Reading mutations in a minibinder against a WYL domain-containing protein

The target is a WYL domain-containing protein from Paenibacillus, and the sequence used here may be just one domain of it.

Target sequence: MSIWVFRNDESSLYVRFKYDEQMVMKIREIPGRKWVSDKKIWLIPFTAESIQLLQTLFEGTKIYVDAVLMEECGLFNNEVHTQDHIPSYL

The binder is a helical miniprotein of 94 residues.

Starting binder sequence: NRLRRIIAYYKRMLRDALDLGDLISAIEVIQNFLAVTRYFIRKVRRELRAARRNGASRAEIRELRRLIREGRRLIPRIRRAIRRVERRYRREQQ

Predicted structure:
């Protein structure tokens, strides 16, 4: 199973995954999350707390991050689920 | 090279989405790939301007120009891939 994380705007990230009941239960634990039904995406706050909680809740799941977001946000570059630090592609 | 690493990363993302049959995620991935490729081209153009000002070697100038050309050639291919996956998604919604 995989999740995809892209920047939505200056205050939010969008999180995409194929529908799975356990993943929905996980994302609902993030304070400030929102489901956007017309786009079939989840929104979470663009904060250190939300990012750290996302990484903890989805431990063992592959988290793909927008390459620009990964370059601009150090919290993803130090993610524990990536045993080797992924170097900047940019 | 730097562009090949970006391509490889986005190919892995796309493969996982397609293997799951998740065409919504696949479309989002390819759209993000397009945006990141455009960003990469702008960044390398800035690097090229700085390299010229600082008297960088001809080899460095050529490599930066090559990266820009390769990025620009990639854009129409990415756009075609978006249209292809979008068309498949619409068919599967019938």
């Amino acid at each position: 199973m995989s999740i995809w994380v892209f920047r939505n705007d200056e205050s939010s990230l969008y999180v995409r995954f194929k529908y799975d009941e356990q993943m929905v239960m996980k994302i609902r634990e993030i304070p400030g999350r929102k489901w956007v039904s017309d786009k079939k995406i989840w929104l979470i706050p663009f904060t250190a707390e939300s990012i750290q909680l996302l990484q903890t809740l989805f431990e063992g799941t592959k988290i793909y991050v927008d390459a620009v977001l990964m370059e601009e946000c150090g919290l993803f570059n130090n993610e524990v689920h990536t045993q080797d630090h992924i170097p900047s592609y940019l | 090279n730097r562009l090949r690493r970006i391509i490889a990363y986005y190919k892995r993302m796309l493969r996982d989405a397609l293997d799951l049959g998740d065409l919504i995620s696949a479309i989002e991935v390819i759209q993000n790939f397009l945006a990141v490729t455009r960003y990469f081209i702008r960044k390398v153009r800035r690097e090229l301007r700085a390299a010229r000002r600082n008297g960088a070697s001809r080899a460095e100038i050529r490599e930066l120009r090559r990266l820009i050309r390769e990025g620009r050639r990639l854009i129409p291919r990415i756009r075609r891939a978006i249209r292809r996956v979008e068309r498949r998604y619409r068919r599967e919604q019938q």

The site on the target spans strand residues, including W4, F6, R16 and Y64, a helical stretch containing A67 and V68, and loop residues such as K18, Y89 and L90. The binder meets it with helices 1 and 2 and the loop between them. None of these binders has been made or assayed, so every structure and outcome is a prediction. Each mutant is built on and compared with the running best, initially the starting design.

1. What does Y39N, in the binder's helix 2, do to predicted binding? Result: It ranks far lower. Y39 rests against target V68 and L90, whereas the mutant cannot be placed reliably on the target. A short, polar asparagine probably cannot cover these hydrophobic residues as the ring does.

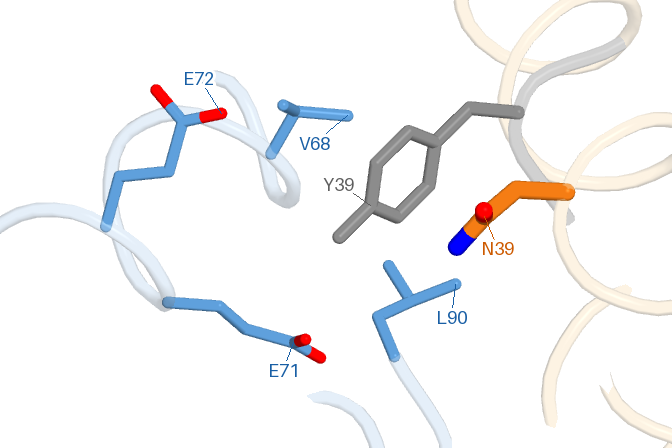
Y39N beside target V68, E72 and L90, with the old side chain in gray, the new one in orange and target residues in blue. Throughout, dashed lines are the polar contacts of just the one model drawn; the text goes by what most predictions agree on, which may be fewer bonds.

2. How does Y10R, in helix 1, fare? Result: A large predicted loss. Binder Y10 lies against target A67 and hydrogen-bonds to its backbone; with arginine, the binding arrangement becomes uncertain. Arginine can donate hydrogen bonds too, but a flexible, charged chain seems a poor substitute for the rigid ring.

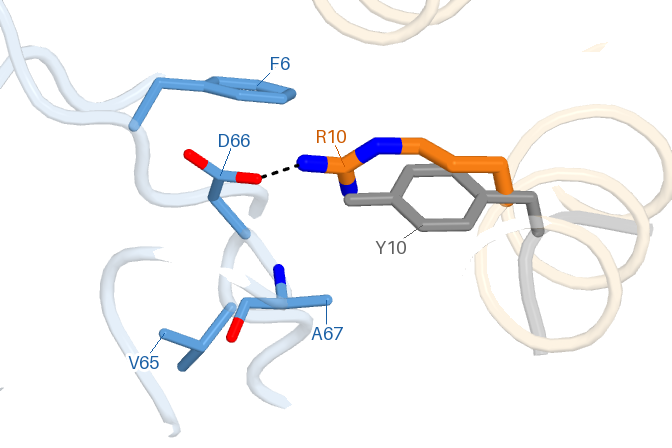
Y10R with target F6, V65, D66 and A67.

3. What follows from D22W, in the loop between the helices? Result: It is expected to hurt badly. Binder D22 forms a salt bridge with target R16, touches K18 and hydrogen-bonds to the K18 backbone. The mutant yields no dependable complex, plausibly because tryptophan removes the charge and adds bulk at a basic patch.

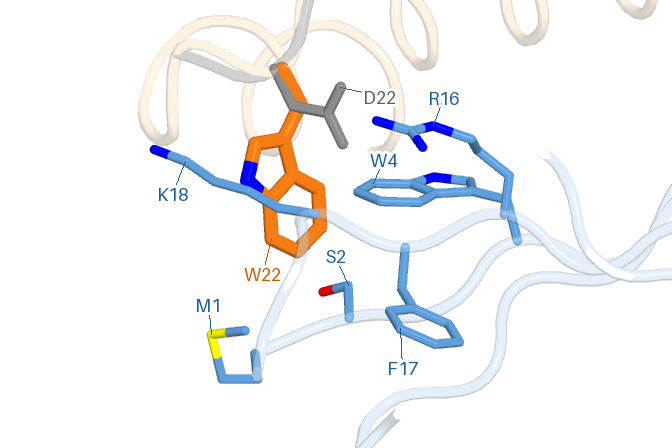
D22W, laid onto the earlier design's pose, near target W4, R16 and K18.

4. How does I24F, early in helix 2, compare? Result: The prediction is essentially unchanged. Binder I24 leans on target R16 and K40, and phenylalanine keeps both while also reaching K39. There appears to be room for a ring, but the added contact brings no clear benefit, and I24 stays.

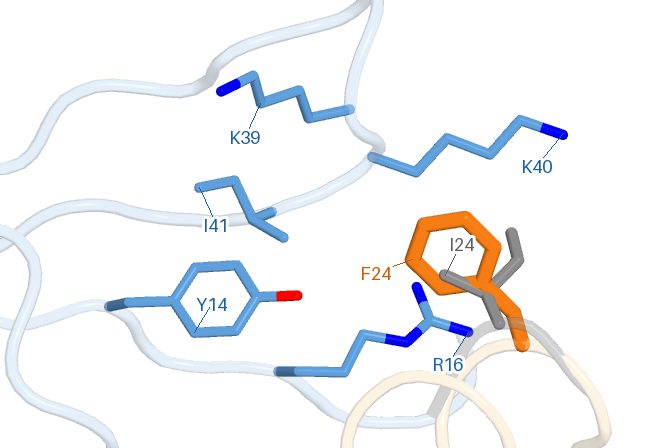
I24F with target R16, K39 and K40.

5. What is the effect of V36L, in helix 2? Result: The mutant comes out far behind in the prediction. Binder V36 sits against target V68, and with leucine no trustworthy complex emerges. Both side chains are hydrophobic, so the likely problem is leucine's greater length and different shape.

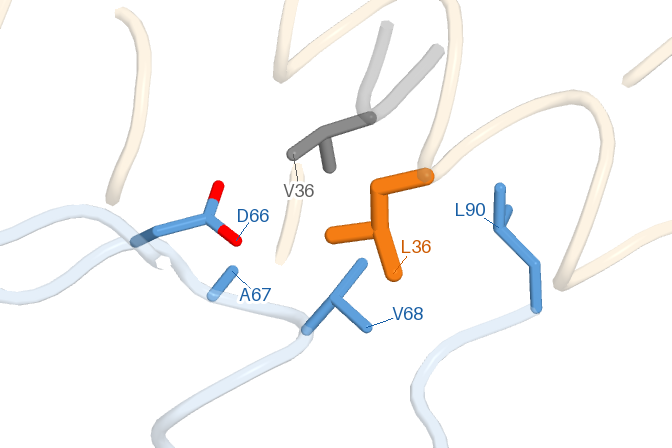
V36L with target D66, A67, V68 and L90.

6. Where does D16E, in helix 1, rank? Result: Far lower. Binder D16 makes a salt bridge with target K62, and both touches and hydrogen-bonds to Y64. Glutamate retains the charge, yet the mutant's placement is unreliable, suggesting that the acid must be held at aspartate's shorter reach.

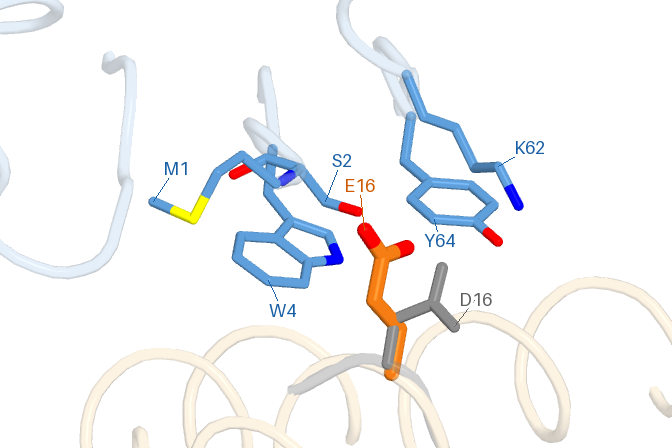
D16E, superimposed on the earlier design's pose, near target S2, K62 and Y64.

7. What happens with Y10L, in helix 1? Result: It is predicted to diminish binding sharply. The model no longer settles on a credible complex. Leucine offers hydrophobic surface, but it lacks both the flat ring and the hydroxyl that presumably let tyrosine fit against target A67 and bond to its backbone.

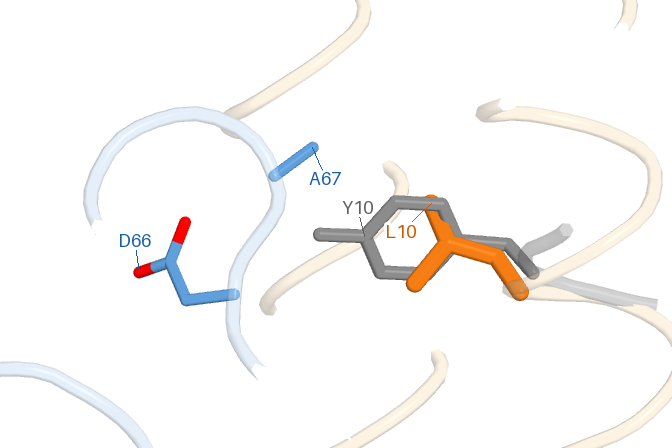
Y10L, laid onto the earlier design's pose, beside target D66 and A67.

8. How does V29A, in helix 2, turn out? Result: The predicted loss is large. Binder V29 nestles against target W4, as do binder M13, A17 and S25. The alanine mutant has no well-defined position on the target, perhaps because trimming the side chain leaves a gap beside the tryptophan.

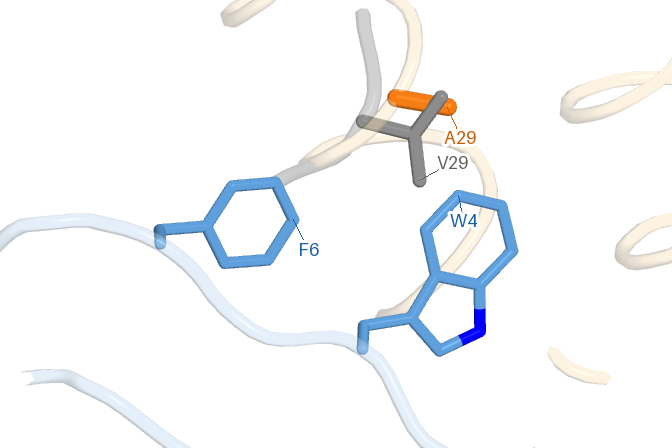
V29A with target W4 and F6.

9. What does R12E, in helix 1, do? Result: It is predicted to boost binding. Binder R12 lies along target Y64; glutamate keeps that contact and adds a hydrogen bond to the tyrosine. Removing a positive charge near target K62 may also contribute. R12E is carried into the running best.

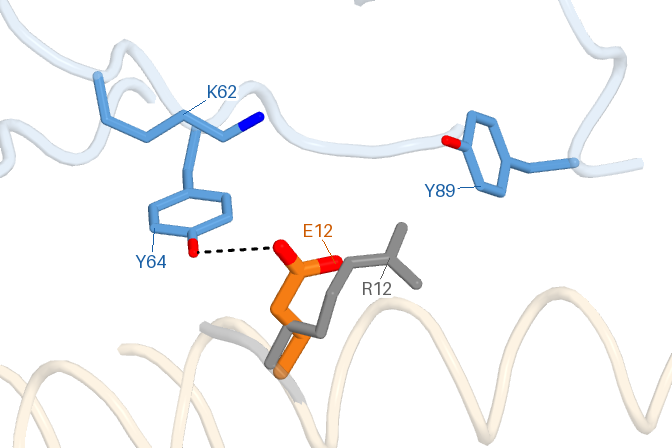
R12E with target K62, Y64 and Y89.

10. How does R2F, at the start of helix 1, fare? Result: It ranks lower. In the running best, binder R2 only grazes target Y89 and L90. Phenylalanine settles against Y89, but binder I6 and Y9 lose their contacts with that residue, and binder N32 no longer rests against target D66. The new ring seems to compete with existing packing.

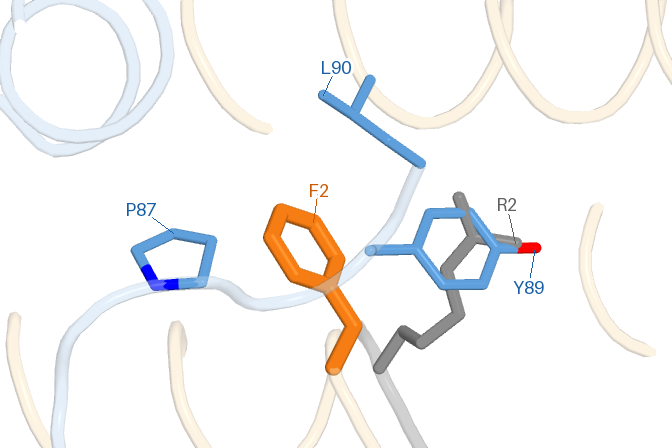
R2F with target P87, Y89 and L90.

11. What comes of V36H, in helix 2? Result: It is expected to hurt severely. Valine's contact with target V68 gives way to a complex too uncertain to interpret. Histidine and leucine differ in polarity but are both larger than valine, which points to limited space here.

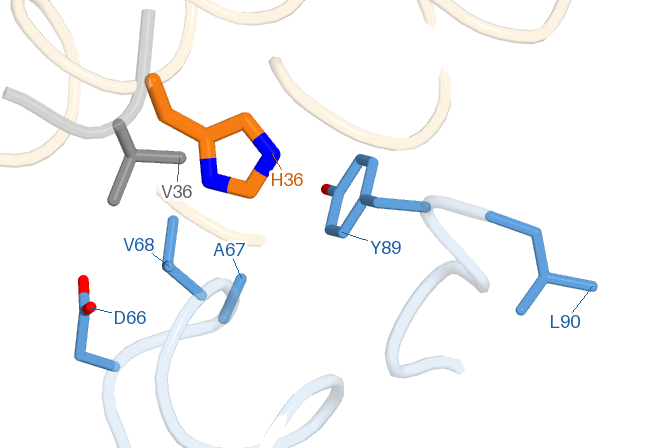
V36H with target A67, V68, Y89 and L90.

12. How does L20M, at the end of helix 1, compare? Result: The two are about level in the prediction. Binder L20 hydrogen-bonds to target K18 through its backbone, and methionine preserves this while also touching target M1 and W4. A main-chain bond can survive a change of side chain, which may explain the tolerance. L20 is retained.

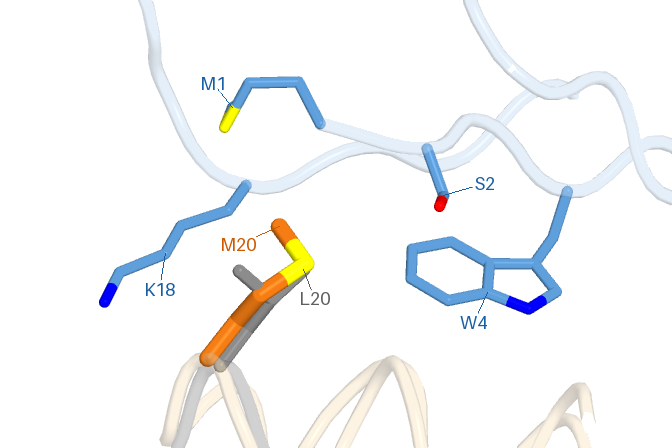
L20M with target M1, S2, W4 and K18.

13. What is predicted for R5Y, in helix 1? Result: A large loss. Binder R5 merely brushes target S88 and Y89. Tyrosine makes fuller contact with Y89, while binder I6 and Y9 lose theirs. As with R2F, a new ring appears to draw Y89 away from its partners, though the contacts do not explain why this drop is steeper.

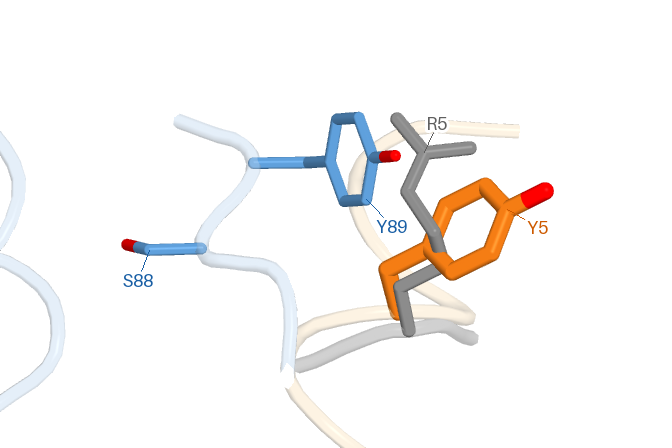
R5Y with target S88 and Y89.

14. Where does Y10F, in helix 1, land? Result: Far behind in the prediction. Phenylalanine lacks only tyrosine's hydroxyl, yet the mutant cannot be docked with any certainty. This suggests that the hydrogen bond to the backbone of target A67 is central. Together with Y10R and Y10L, it argues for needing both a donor and a ring to position it.

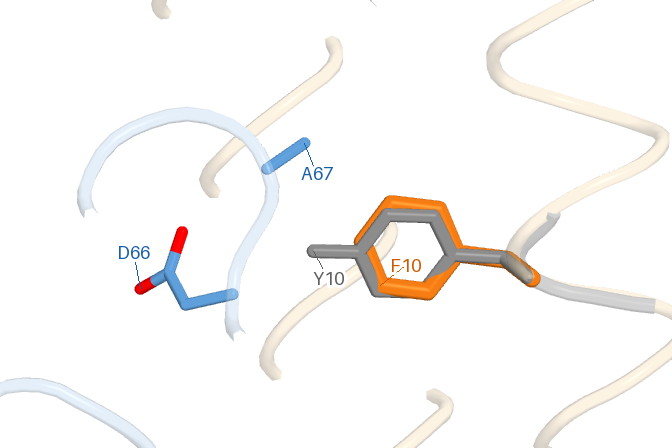
Y10F, superimposed on the earlier design's pose, beside target D66 and A67.

15. What does I6L, in helix 1, bring? Result: A predicted gain. Binder I6 touches target Y89 and L90, while leucine in this model touches only L90. Farther along the helix, binder M13 gains a backbone hydrogen bond to target W4. Leucine favors helices more than isoleucine does and may let this one seat better, though the local contacts alone do not explain the gain. I6L joins R12E in the running best.

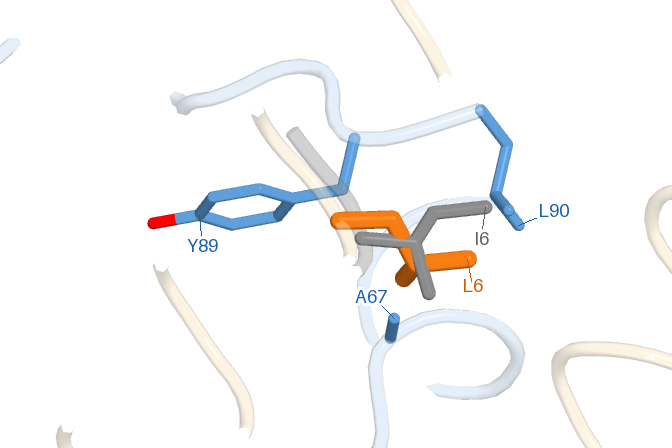
I6L with target A67, Y89 and L90.

16. What is the effect of E28Y, in helix 2? Result: The mutant comes out ahead in the prediction. Binder E28 touches target F6 and Y14 and hydrogen-bonds to Y14. Tyrosine gives up Y14 but lies against F6, R16 and I41 and hydrogen-bonds to the backbone of K39. Its broad ring and polar tip apparently outweigh what is lost, including binder M13's contact with F6. E28Y is carried forward.

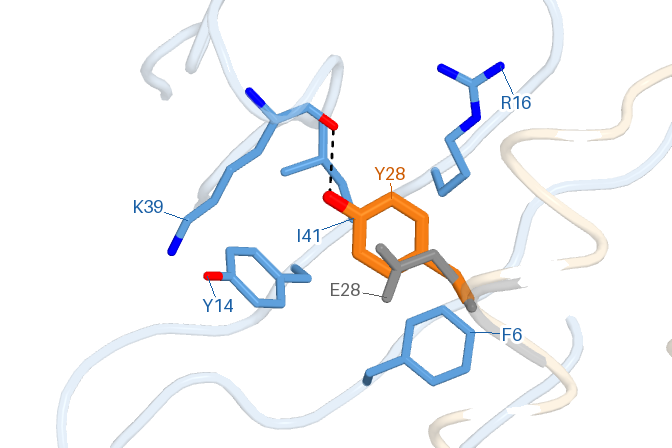
E28Y with target F6, Y14, R16, K39 and I41.

17. How does E12Q, in helix 1, compare? Result: It ranks about the same. Glutamine still rests on target Y64 but lacks glutamate's hydrogen bond to it. Neither that bond nor the negative charge seems essential, so the earlier gain from R12E may owe more to removing arginine. E12 stays.

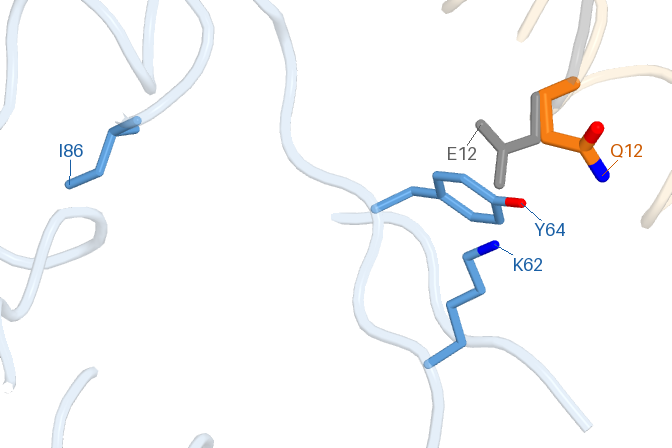
E12Q with target K62, Y64 and I86.

The best design overall carries I6L, R12E and E28Y and ranks far higher than the start. Its interface is predicted with confidence, and in this model binder L6 touches both target Y89 and L90.

Final binder sequence: NRLRRLIAYYKEMLRDALDLGDLISAIYVIQNFLAVTRYFIRKVRRELRAARRNGASRAEIRELRRLIREGRRLIPRIRRAIRRVERRYRREQQ

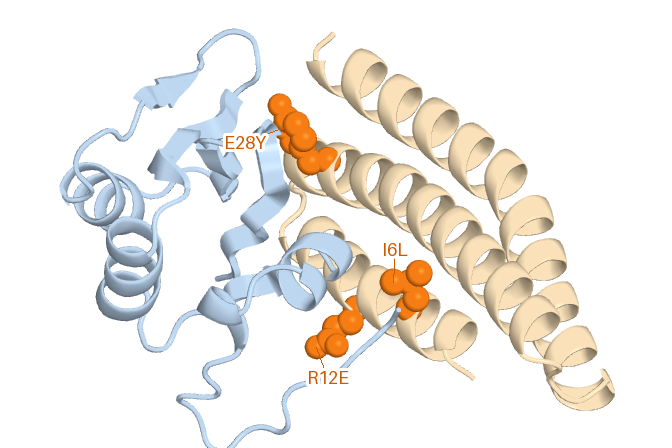
The whole final complex, with the target in pale blue, the binder in pale orange and side chains that differ from the start as orange spheres.

For this target, the predictions favor a closely fitted hydrophobic face with well-placed polar anchors. On the binder, that face needs valine at 29 against target W4, valine at 36 against V68, and a large ring such as tyrosine at 39 over V68 and L90. The favored anchors are tyrosine at 10 for the target's A67 backbone, aspartate at 16 beside Y64, and aspartate at 22 for R16 and K18. The models also prefer leucine at 6, glutamate or glutamine at 12, and tyrosine at 28, where it spans target F6, R16 and I41. Binder positions 20 and 24 accept the other hydrophobic residues tried, with no predicted gain.

The predictions argue against shrinking binder residues 29 or 39, enlarging 16, 22 or 36, replacing Y10, keeping arginine at 12, and placing aromatic rings at 2 or 5, where they appear to compete for target Y89.